Q: The target is a YcfA family protein from Archaeoglobales: MSKTLKANKVRKALVKKGFKEKKSRHLKFTLHINGKKQRIWTVMSHSRKDIPIWLQKRMMKQLKFEAEEDFYNFVECPMSYEDYVSYLEKRGYL

The starting binder is a nanobody: QVQLVESGGGLVQAEGSLRLSCLVSGDVSNILSMGWYRQAPGKQREFVARIWDDDTTRYADSVRGRFTISKDNSKKTLYLQMGSLQPEDTAVYYCRLPSGGYYWGQGTQVTVSS

Modelled complex:
């Protein structure tokens, strides 16, 4: 199930889930756990208000989601930072 | 409802090959990924391989280089090509669809004799 998402909502969700933002031509978000940089990251355009479905799917894979609904739970809460880290650990992505 | 039906298992000698299939039926759309898992007698179910909708793949270390996961979207079928099979690969192999409720197939037995 895909839907249009506001860029600011996704940006805020990434920061809340332990991603650090780095500005350049694009916004790059990299996961940090206990201050250590992880090999999980995603990118967004600085100028888009909405994230189109094709970019959402790219972000889903970059964030290691295996089902679309897990990405939307990540963005729209109820998934917490601890839930996301547990999700990654259980599946061997960390 | 979604159903996953595995096939292609059987008895094979060591160093042999098998190709497993998983037919996805029912009202399913927007599949982001699908995977294969296996369970040997007395052991926990373990991850084998996963493929995403863009054909990105991931393999357990124990099977990397020997197994190949693939899919045919038009046939709604997931495949696992298993080569260089060893007795340690003996297990029931399960297809998994995490979307919409984390569906599992019934499993197909693979037995590798020495």
């Amino acid at each position: 199930m895909s839907k249009t998402l506001k860029a600011n909502k996704v940006r805020k969700a990434l920061v809340k889930k332990g991603f650090k933002e780095k500005k350049s031509r694009h916004l790059k978000f990299t996961l940090h756990i206990n201050g250590k940089k992880q090999r999980i990251w995603t990118v967004m355009s600085h100028s888009r208000k909405d994230i189109p479905i094709w970019l959402q799917k790219r972000m889903m894979k970059q964030l290691k989601f295996e089902a679309e609904e897990d990405f939307y739970n990540f963005v729209e809460c109820p998934m917490s930072y601890e839930d996301y880290v547990s999700y990654l650990e259980k599946r061997g992505y960390l | 409802q979604v159903q996953l039906v595995e096939s292609g298992g059987g008895l094979v000698q060591a160093e042999g090959s098998l190709r497993l299939s998983c037919l996805v039926s029912g009202d399913v759309s927007n599949i982001l990924s699908m995977g294969w898992y296996r369970q040997a007698p007395g052991k926990q179910r373990e991850f084998v391989a996963r493929i995403w909708d863009d054909d990105t793949t991931r393999y357990a270390d124990s099977v990397r280089g020997r197994f190949t996961i693939s899919k045919d979207n038009s046939k709604k079928t997931l495949y696992l090509q298993m080569g260089s099979l060893q007795p340690e690969d003996t297990a029931v192999y399960y297809c998994r669809l995490p979307s919409g409720g984390y569906y599992w197939g019934q499993g197909t037995q693979v037995t590798v004799s020495s």

Where do they meet?

A: The target site spans helical residues Lys57, Met60, Lys61, Glu68 to Asp70, Lys90 and Arg91, and loop residues Lys64 to Ala67, Gly92 and Tyr93. Numbering is sequential along each chain, with no antibody scheme. All structures and binding effects here are computed, not measured. Each candidate is compared with the parent, the best design so far.

Q: What does p.Trp52Met/p.Asp53Gln do in the binder's CDR2?

A: It ranks far worse, with no reliable pose. Trp52 lies against target Lys61 and hydrogen-bonds to the Phe65 backbone, while Asp53 pairs with target Lys57 and Lys61. Losing either the ring or the charge could be responsible.

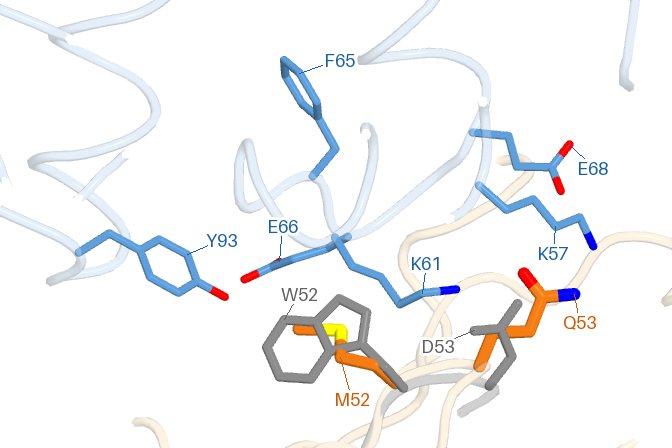
p.Trp52Met/p.Asp53Gln on the parent's pose near target Lys57, Lys61 and Phe65, with old side chains gray, new ones orange and target residues blue. Throughout, dashed lines are the polar contacts of just the one model drawn; the description keeps to bonds found in a majority of the models.

Q: And p.Arg50Val/p.Arg58His, also in CDR2?

A: This comes out ahead in the prediction and becomes the parent. Val50 still touches target Glu66 but gives up arginine's salt bridge. His58 keeps contact with target Tyr93 and a hydrogen bond to the Arg91 backbone, losing the one to Gly92. The smaller residues may let the binder's framework approach: Tyr37 now hydrogen-bonds to target Glu66 and Arg91, and Phe47 meets Arg91.

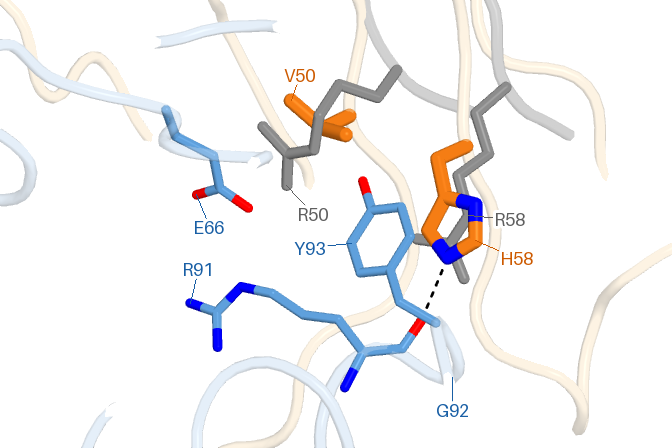
p.Arg50Val/p.Arg58His beside target Glu66, Arg91, Gly92 and Tyr93.

Q: What about p.Val50Asp?

A: It is expected to hurt badly, and the binder's placement becomes uncertain. Valine rests against target Glu66, so aspartate probably brings two negative charges together.

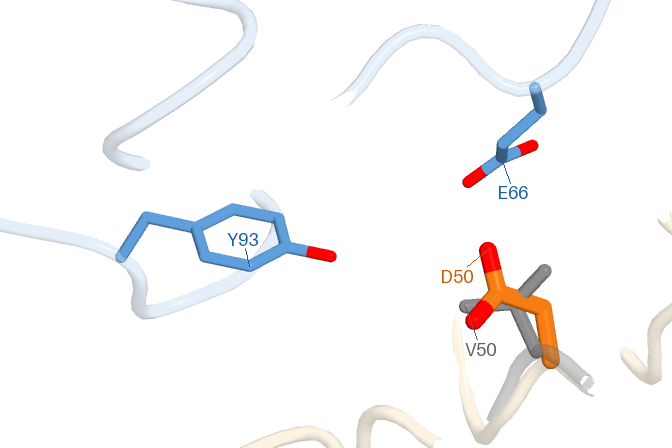
p.Val50Asp on the parent's pose near target Glu66 and Tyr93.

Q: How does p.Trp52Tyr/p.Asp54Glu fare?

A: Far worse, without a dependable pose. Asp54 only grazes target Lys61, whereas Trp52 contacts Lys61, Lys64 and the Phe65 backbone. Tyrosine may be unable to reproduce the indole's fit, though the paired change leaves that unsettled.

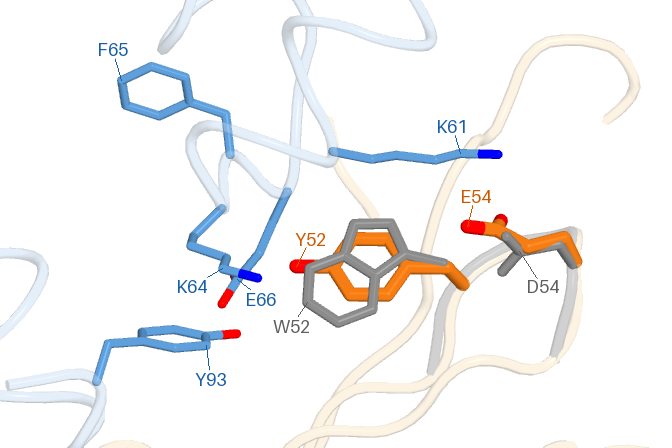
p.Trp52Tyr/p.Asp54Glu on the parent's pose near target Lys61, Lys64 and Phe65.

Q: What happens with p.Asp53Arg?

A: The candidate falls far behind in the prediction, and no convincing pose emerges. Asp53 forms a salt bridge with target Lys61, and reversing the charge likely turns attraction into repulsion.

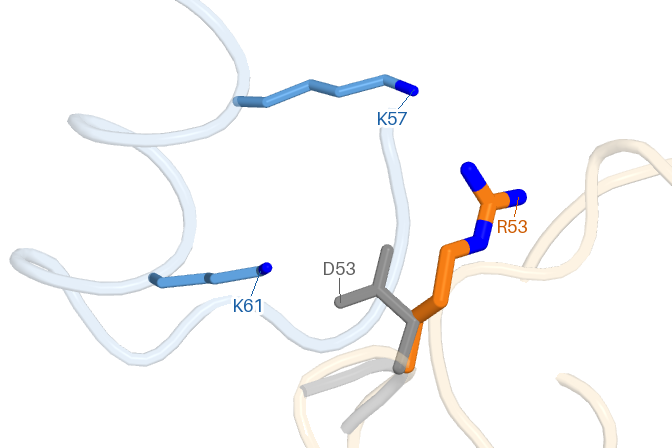
p.Asp53Arg on the parent's pose near target Lys57 and Lys61.

Q: And p.Leu32Phe/p.Asp54Leu, across CDR1 and CDR2?

A: It ranks better and is the new parent. Leu32 touches target Met60 and Lys61; the broader phenylalanine also reaches Lys57 and Glu66. Leu54 stays peripheral, while binder Thr56 and the Asp53 backbone gain hydrogen bonds to target Lys61. The ring plausibly helps, but the two effects are not separated.

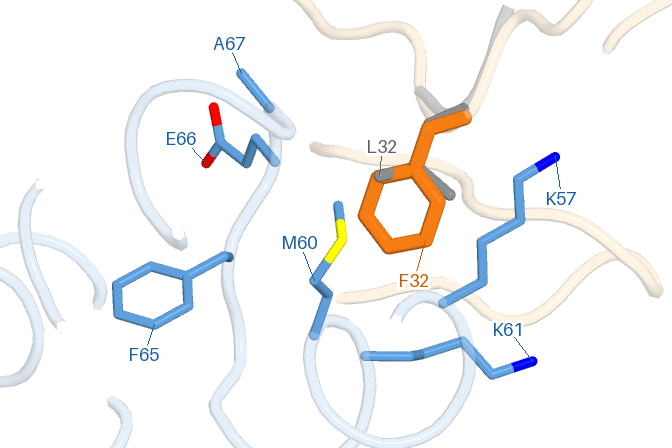
p.Leu32Phe beside target Lys57, Met60, Lys61 and Glu66.

Q: How about p.Phe32Glu/p.His58Arg?

A: It ranks far worse, leaving the pose unresolved. Glutamate would put a charge by target Met60 and Glu66 in place of the ring, while arginine lengthens the side chain facing target Arg91. Either could be costly.

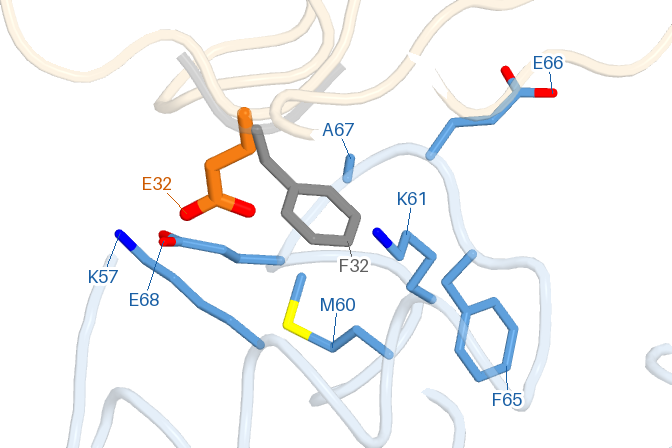
p.Phe32Glu on the parent's pose near target Met60, Lys61 and Glu66.

Q: What of p.Ser33Met/p.Tyr59Phe, in CDR1 and CDR2?

A: The pair is expected to hurt greatly and yields no trustworthy pose. Ser33 hydrogen-bonds to the target's Glu66 backbone, and methionine lacks the hydroxyl and needs more room. Tyr59 only brushes target Arg91, making Met33 the likelier cause.

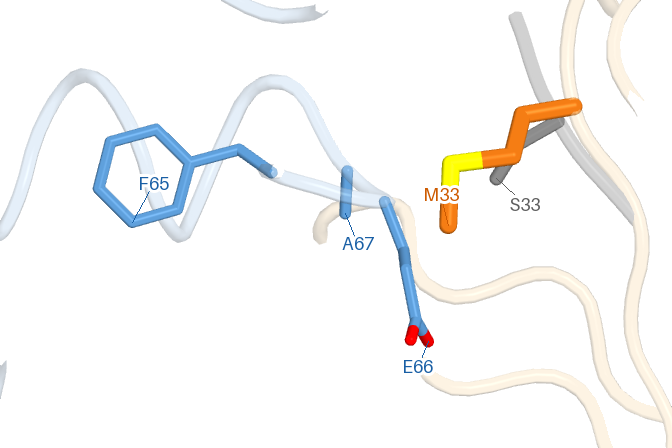
p.Ser33Met on the parent's pose near target Phe65, Glu66 and Ala67.

Q: And p.Phe32Glu/p.His58Tyr?

A: This lands far behind in the prediction, with no settled placement. Besides losing Phe32's nonpolar surface, it puts a larger ring where His58 bonds to the target's Arg91 backbone. Neither replacement can be blamed alone.

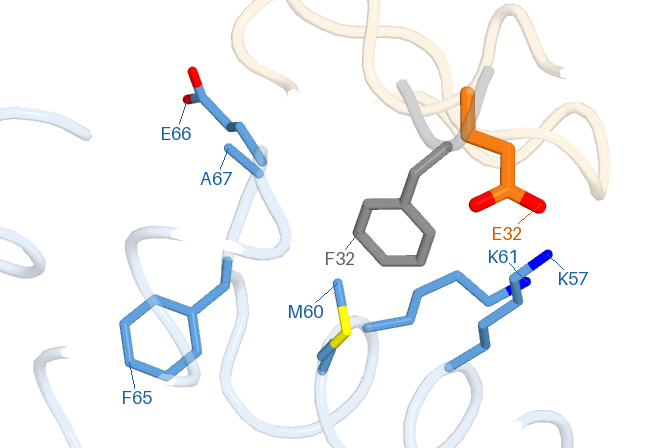
p.Phe32Glu on the parent's pose near target Lys57, Met60 and Glu66.

Q: What does p.His58Arg do by itself?

A: It ranks far worse. Arginine regains the hydrogen bond to the target's Gly92 backbone, but binder Phe32 shifts away from target Lys57, and binder Tyr37 loses its bonds to Glu66 and Arg91. This suggests that histidine suits the framework's close approach and contributed to the earlier gain.

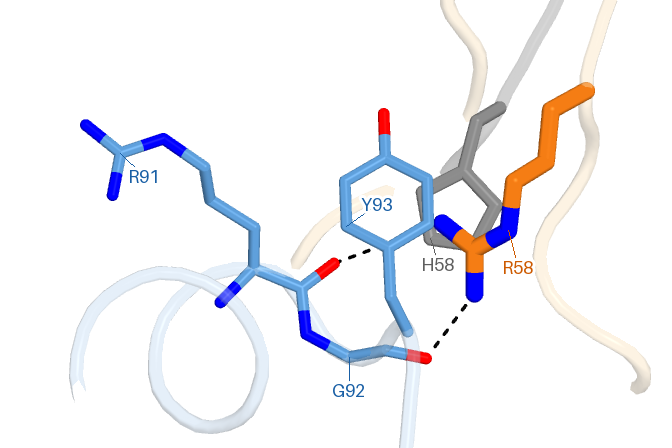
p.His58Arg beside target Arg91, Gly92 and Tyr93.

Q: How does p.Thr56Arg/p.Pro98Gly do, in CDR2 and CDR3?

A: It comes out far behind in the prediction, lacking a reliable pose. Thr56 hydrogen-bonds to target Lys61, which arginine could repel. Glycine removes the proline ring lying against target Glu66 and Ala67. This pair cannot distinguish those effects.

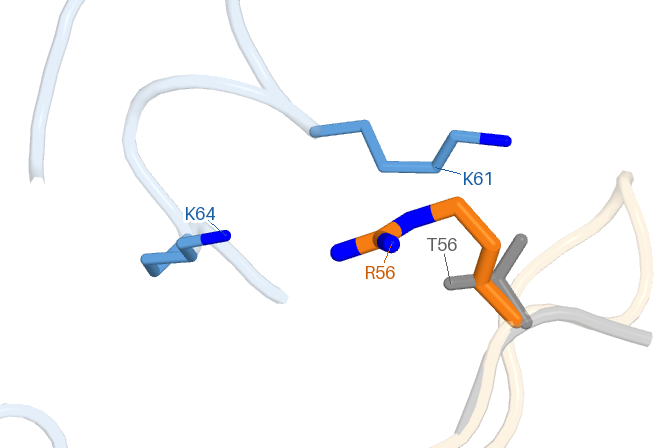
p.Thr56Arg on the parent's pose near target Lys61 and Lys64.

Q: And p.Asp53Leu/p.His58Val?

A: A large predicted loss follows, and the docking is uncertain. Leucine cannot form Asp53's salt bridge to target Lys61, nor valine His58's hydrogen bond to the target's Arg91 backbone. Both losses may matter.

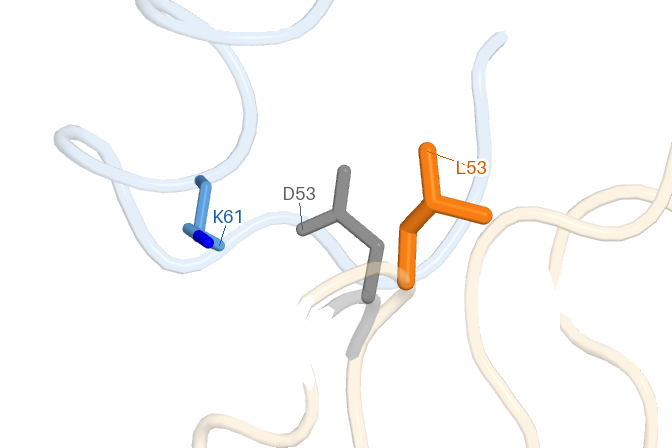
p.Asp53Leu on the parent's pose near target Lys61.

Q: What about p.Pro98Leu?

A: It ranks far worse, with no credible pose. Proline sits close against target Glu66 and Ala67, where leucine is probably too bulky.

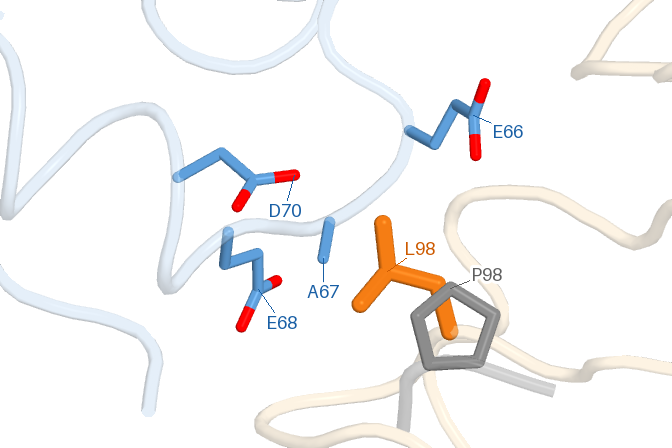
p.Pro98Leu on the parent's pose near target Glu66 and Ala67.

Q: And p.Asn30Tyr/p.Gly101Asp, in CDR1 and CDR3?

A: It is expected to hurt. The binder adopts a different pose: Asn30 skims target Lys57, but Tyr30 lies against target Lys90 and Arg91. Position 101 has no stable contact either way, and the contacts do not explain the move.

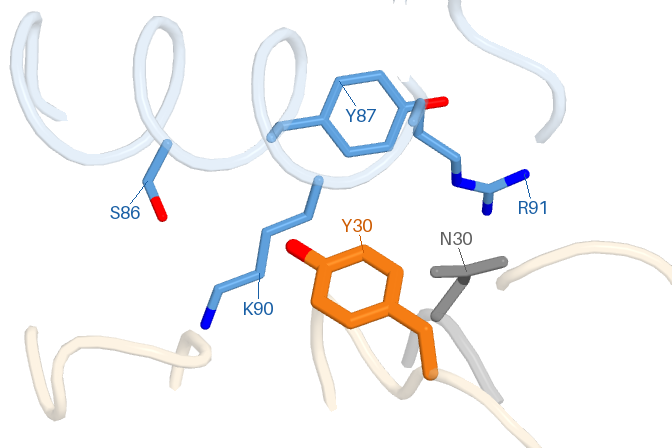
p.Asn30Tyr near target Lys90 and Arg91, with the old binder laid onto the new pose.

Q: How does p.Phe32Met compare?

A: It ranks far worse. Methionine keeps target Met60 and Glu66 and picks up Phe65 and Ala67, but loses Lys57 and Lys61. A flat, rigid ring seems to cover the hydrocarbon stems of those lysines better than a flexible chain.

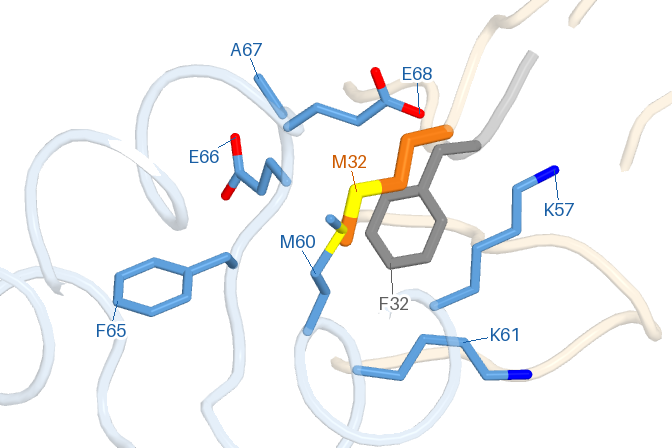
p.Phe32Met beside target Lys57, Met60, Lys61 and Phe65.

Q: What does p.Pro98Gly do alone?

A: It is expected to help, and the candidate becomes the parent. Contact with target Glu66 and Ala67 fades at this position, but binder Ser99 and Gly100 gain backbone-to-backbone hydrogen bonds with target Glu68 and Glu69, respectively. Binder Tyr102 also reaches Glu66. Glycine's small size and flexibility probably let CDR3 settle closer, which points to Arg56 as the problem in the earlier pair.

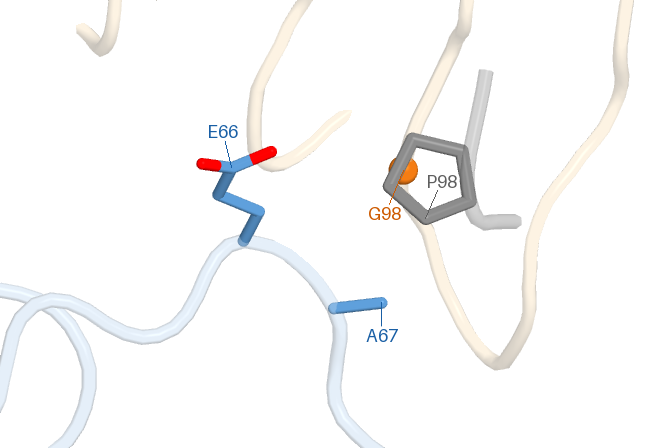
p.Pro98Gly beside target Glu66 and Ala67.

Q: And p.Tyr102Lys, further along CDR3?

A: It ranks about level, so the parent stays. Tyrosine lies along target Glu66, Ala67, Glu69 and Asp70, hydrogen-bonding to Asp70 and the Ala67 backbone. Lysine covers less and approaches the positive target Arg91, but its salt bridge with Asp70 may compensate.

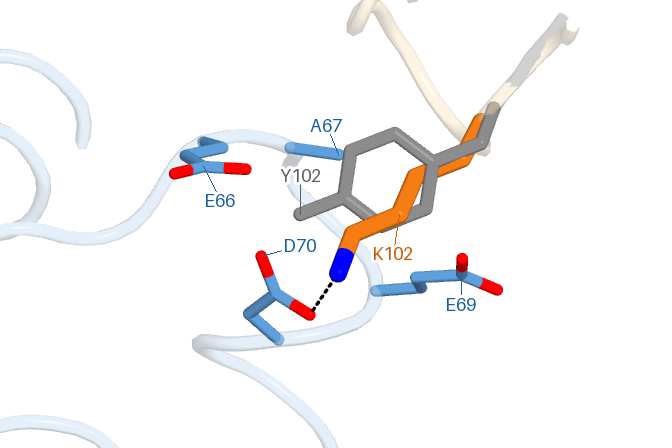
p.Tyr102Lys beside target Glu66, Ala67, Glu69 and Asp70.

Q: What about p.Asn30Lys/p.Tyr102Val?

A: It comes out behind in the prediction. Lys30 finds no lasting contact, and Val102 only grazes target Ala67 and Glu69. Binder Arg96 gains a salt bridge with target Asp70, apparently too little to replace tyrosine's reach and hydrogen bonds, though Lys30 may share the cost.

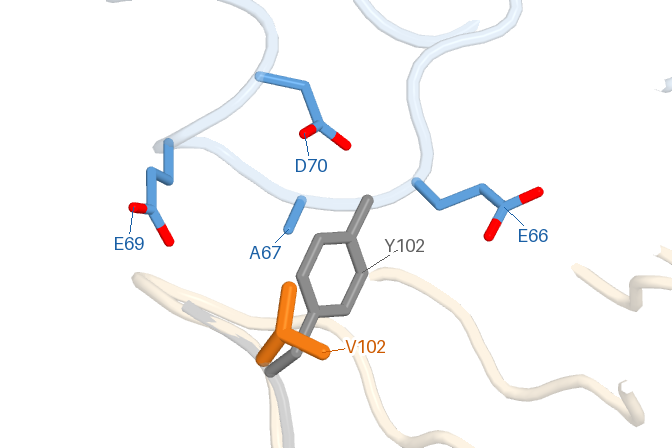
p.Tyr102Val beside target Ala67, Glu69 and Asp70.

Q: Which design ranks best overall?

A: The one carrying p.Leu32Phe/p.Arg50Val/p.Asp54Leu/p.Arg58His/p.Pro98Gly. It ranks far better than the start, with a confidently predicted interface.

Its sequence is: QVQLVESGGGLVQAEGSLRLSCLVSGDVSNIFSMGWYRQAPGKQREFVAVIWDLDTTHYADSVRGRFTISKDNSKKTLYLQMGSLQPEDTAVYYCRLGSGGYYWGQGTQVTVSS

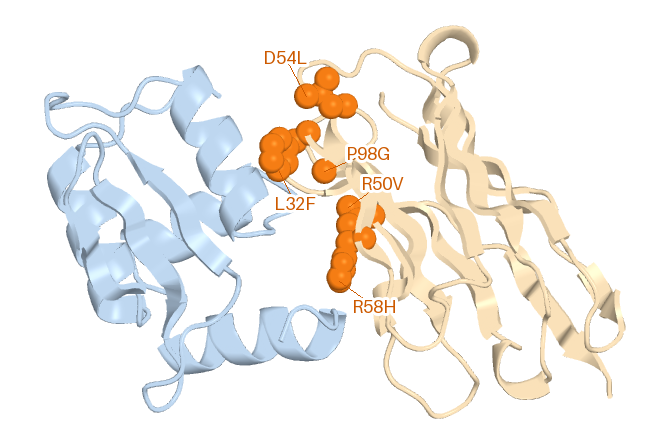
The final complex, with the target pale blue, the binder pale orange and side chains that differ from the start as orange spheres.

Q: What does this target want from a binder?

A: Around target Met60 and Lys61, the predictions favor an aromatic ring at binder position 32 and an acid at 53, with Trp52 and Thr56 retained, though those two change only in paired replacements. Near target Glu66 and Arg91, they favor keeping Ser33 and using compact Val50 and His58, which appear to let framework Tyr37 and Phe47 engage. Along target Glu68 to Asp70, they favor glycine at binder position 98, allowing backbone pairing, and a long polar side chain at 102, either tyrosine or lysine.

They disfavor an acid at binder position 50, positive charge facing target Lys61, methionine at 32, arginine at 58 and bulk at 98.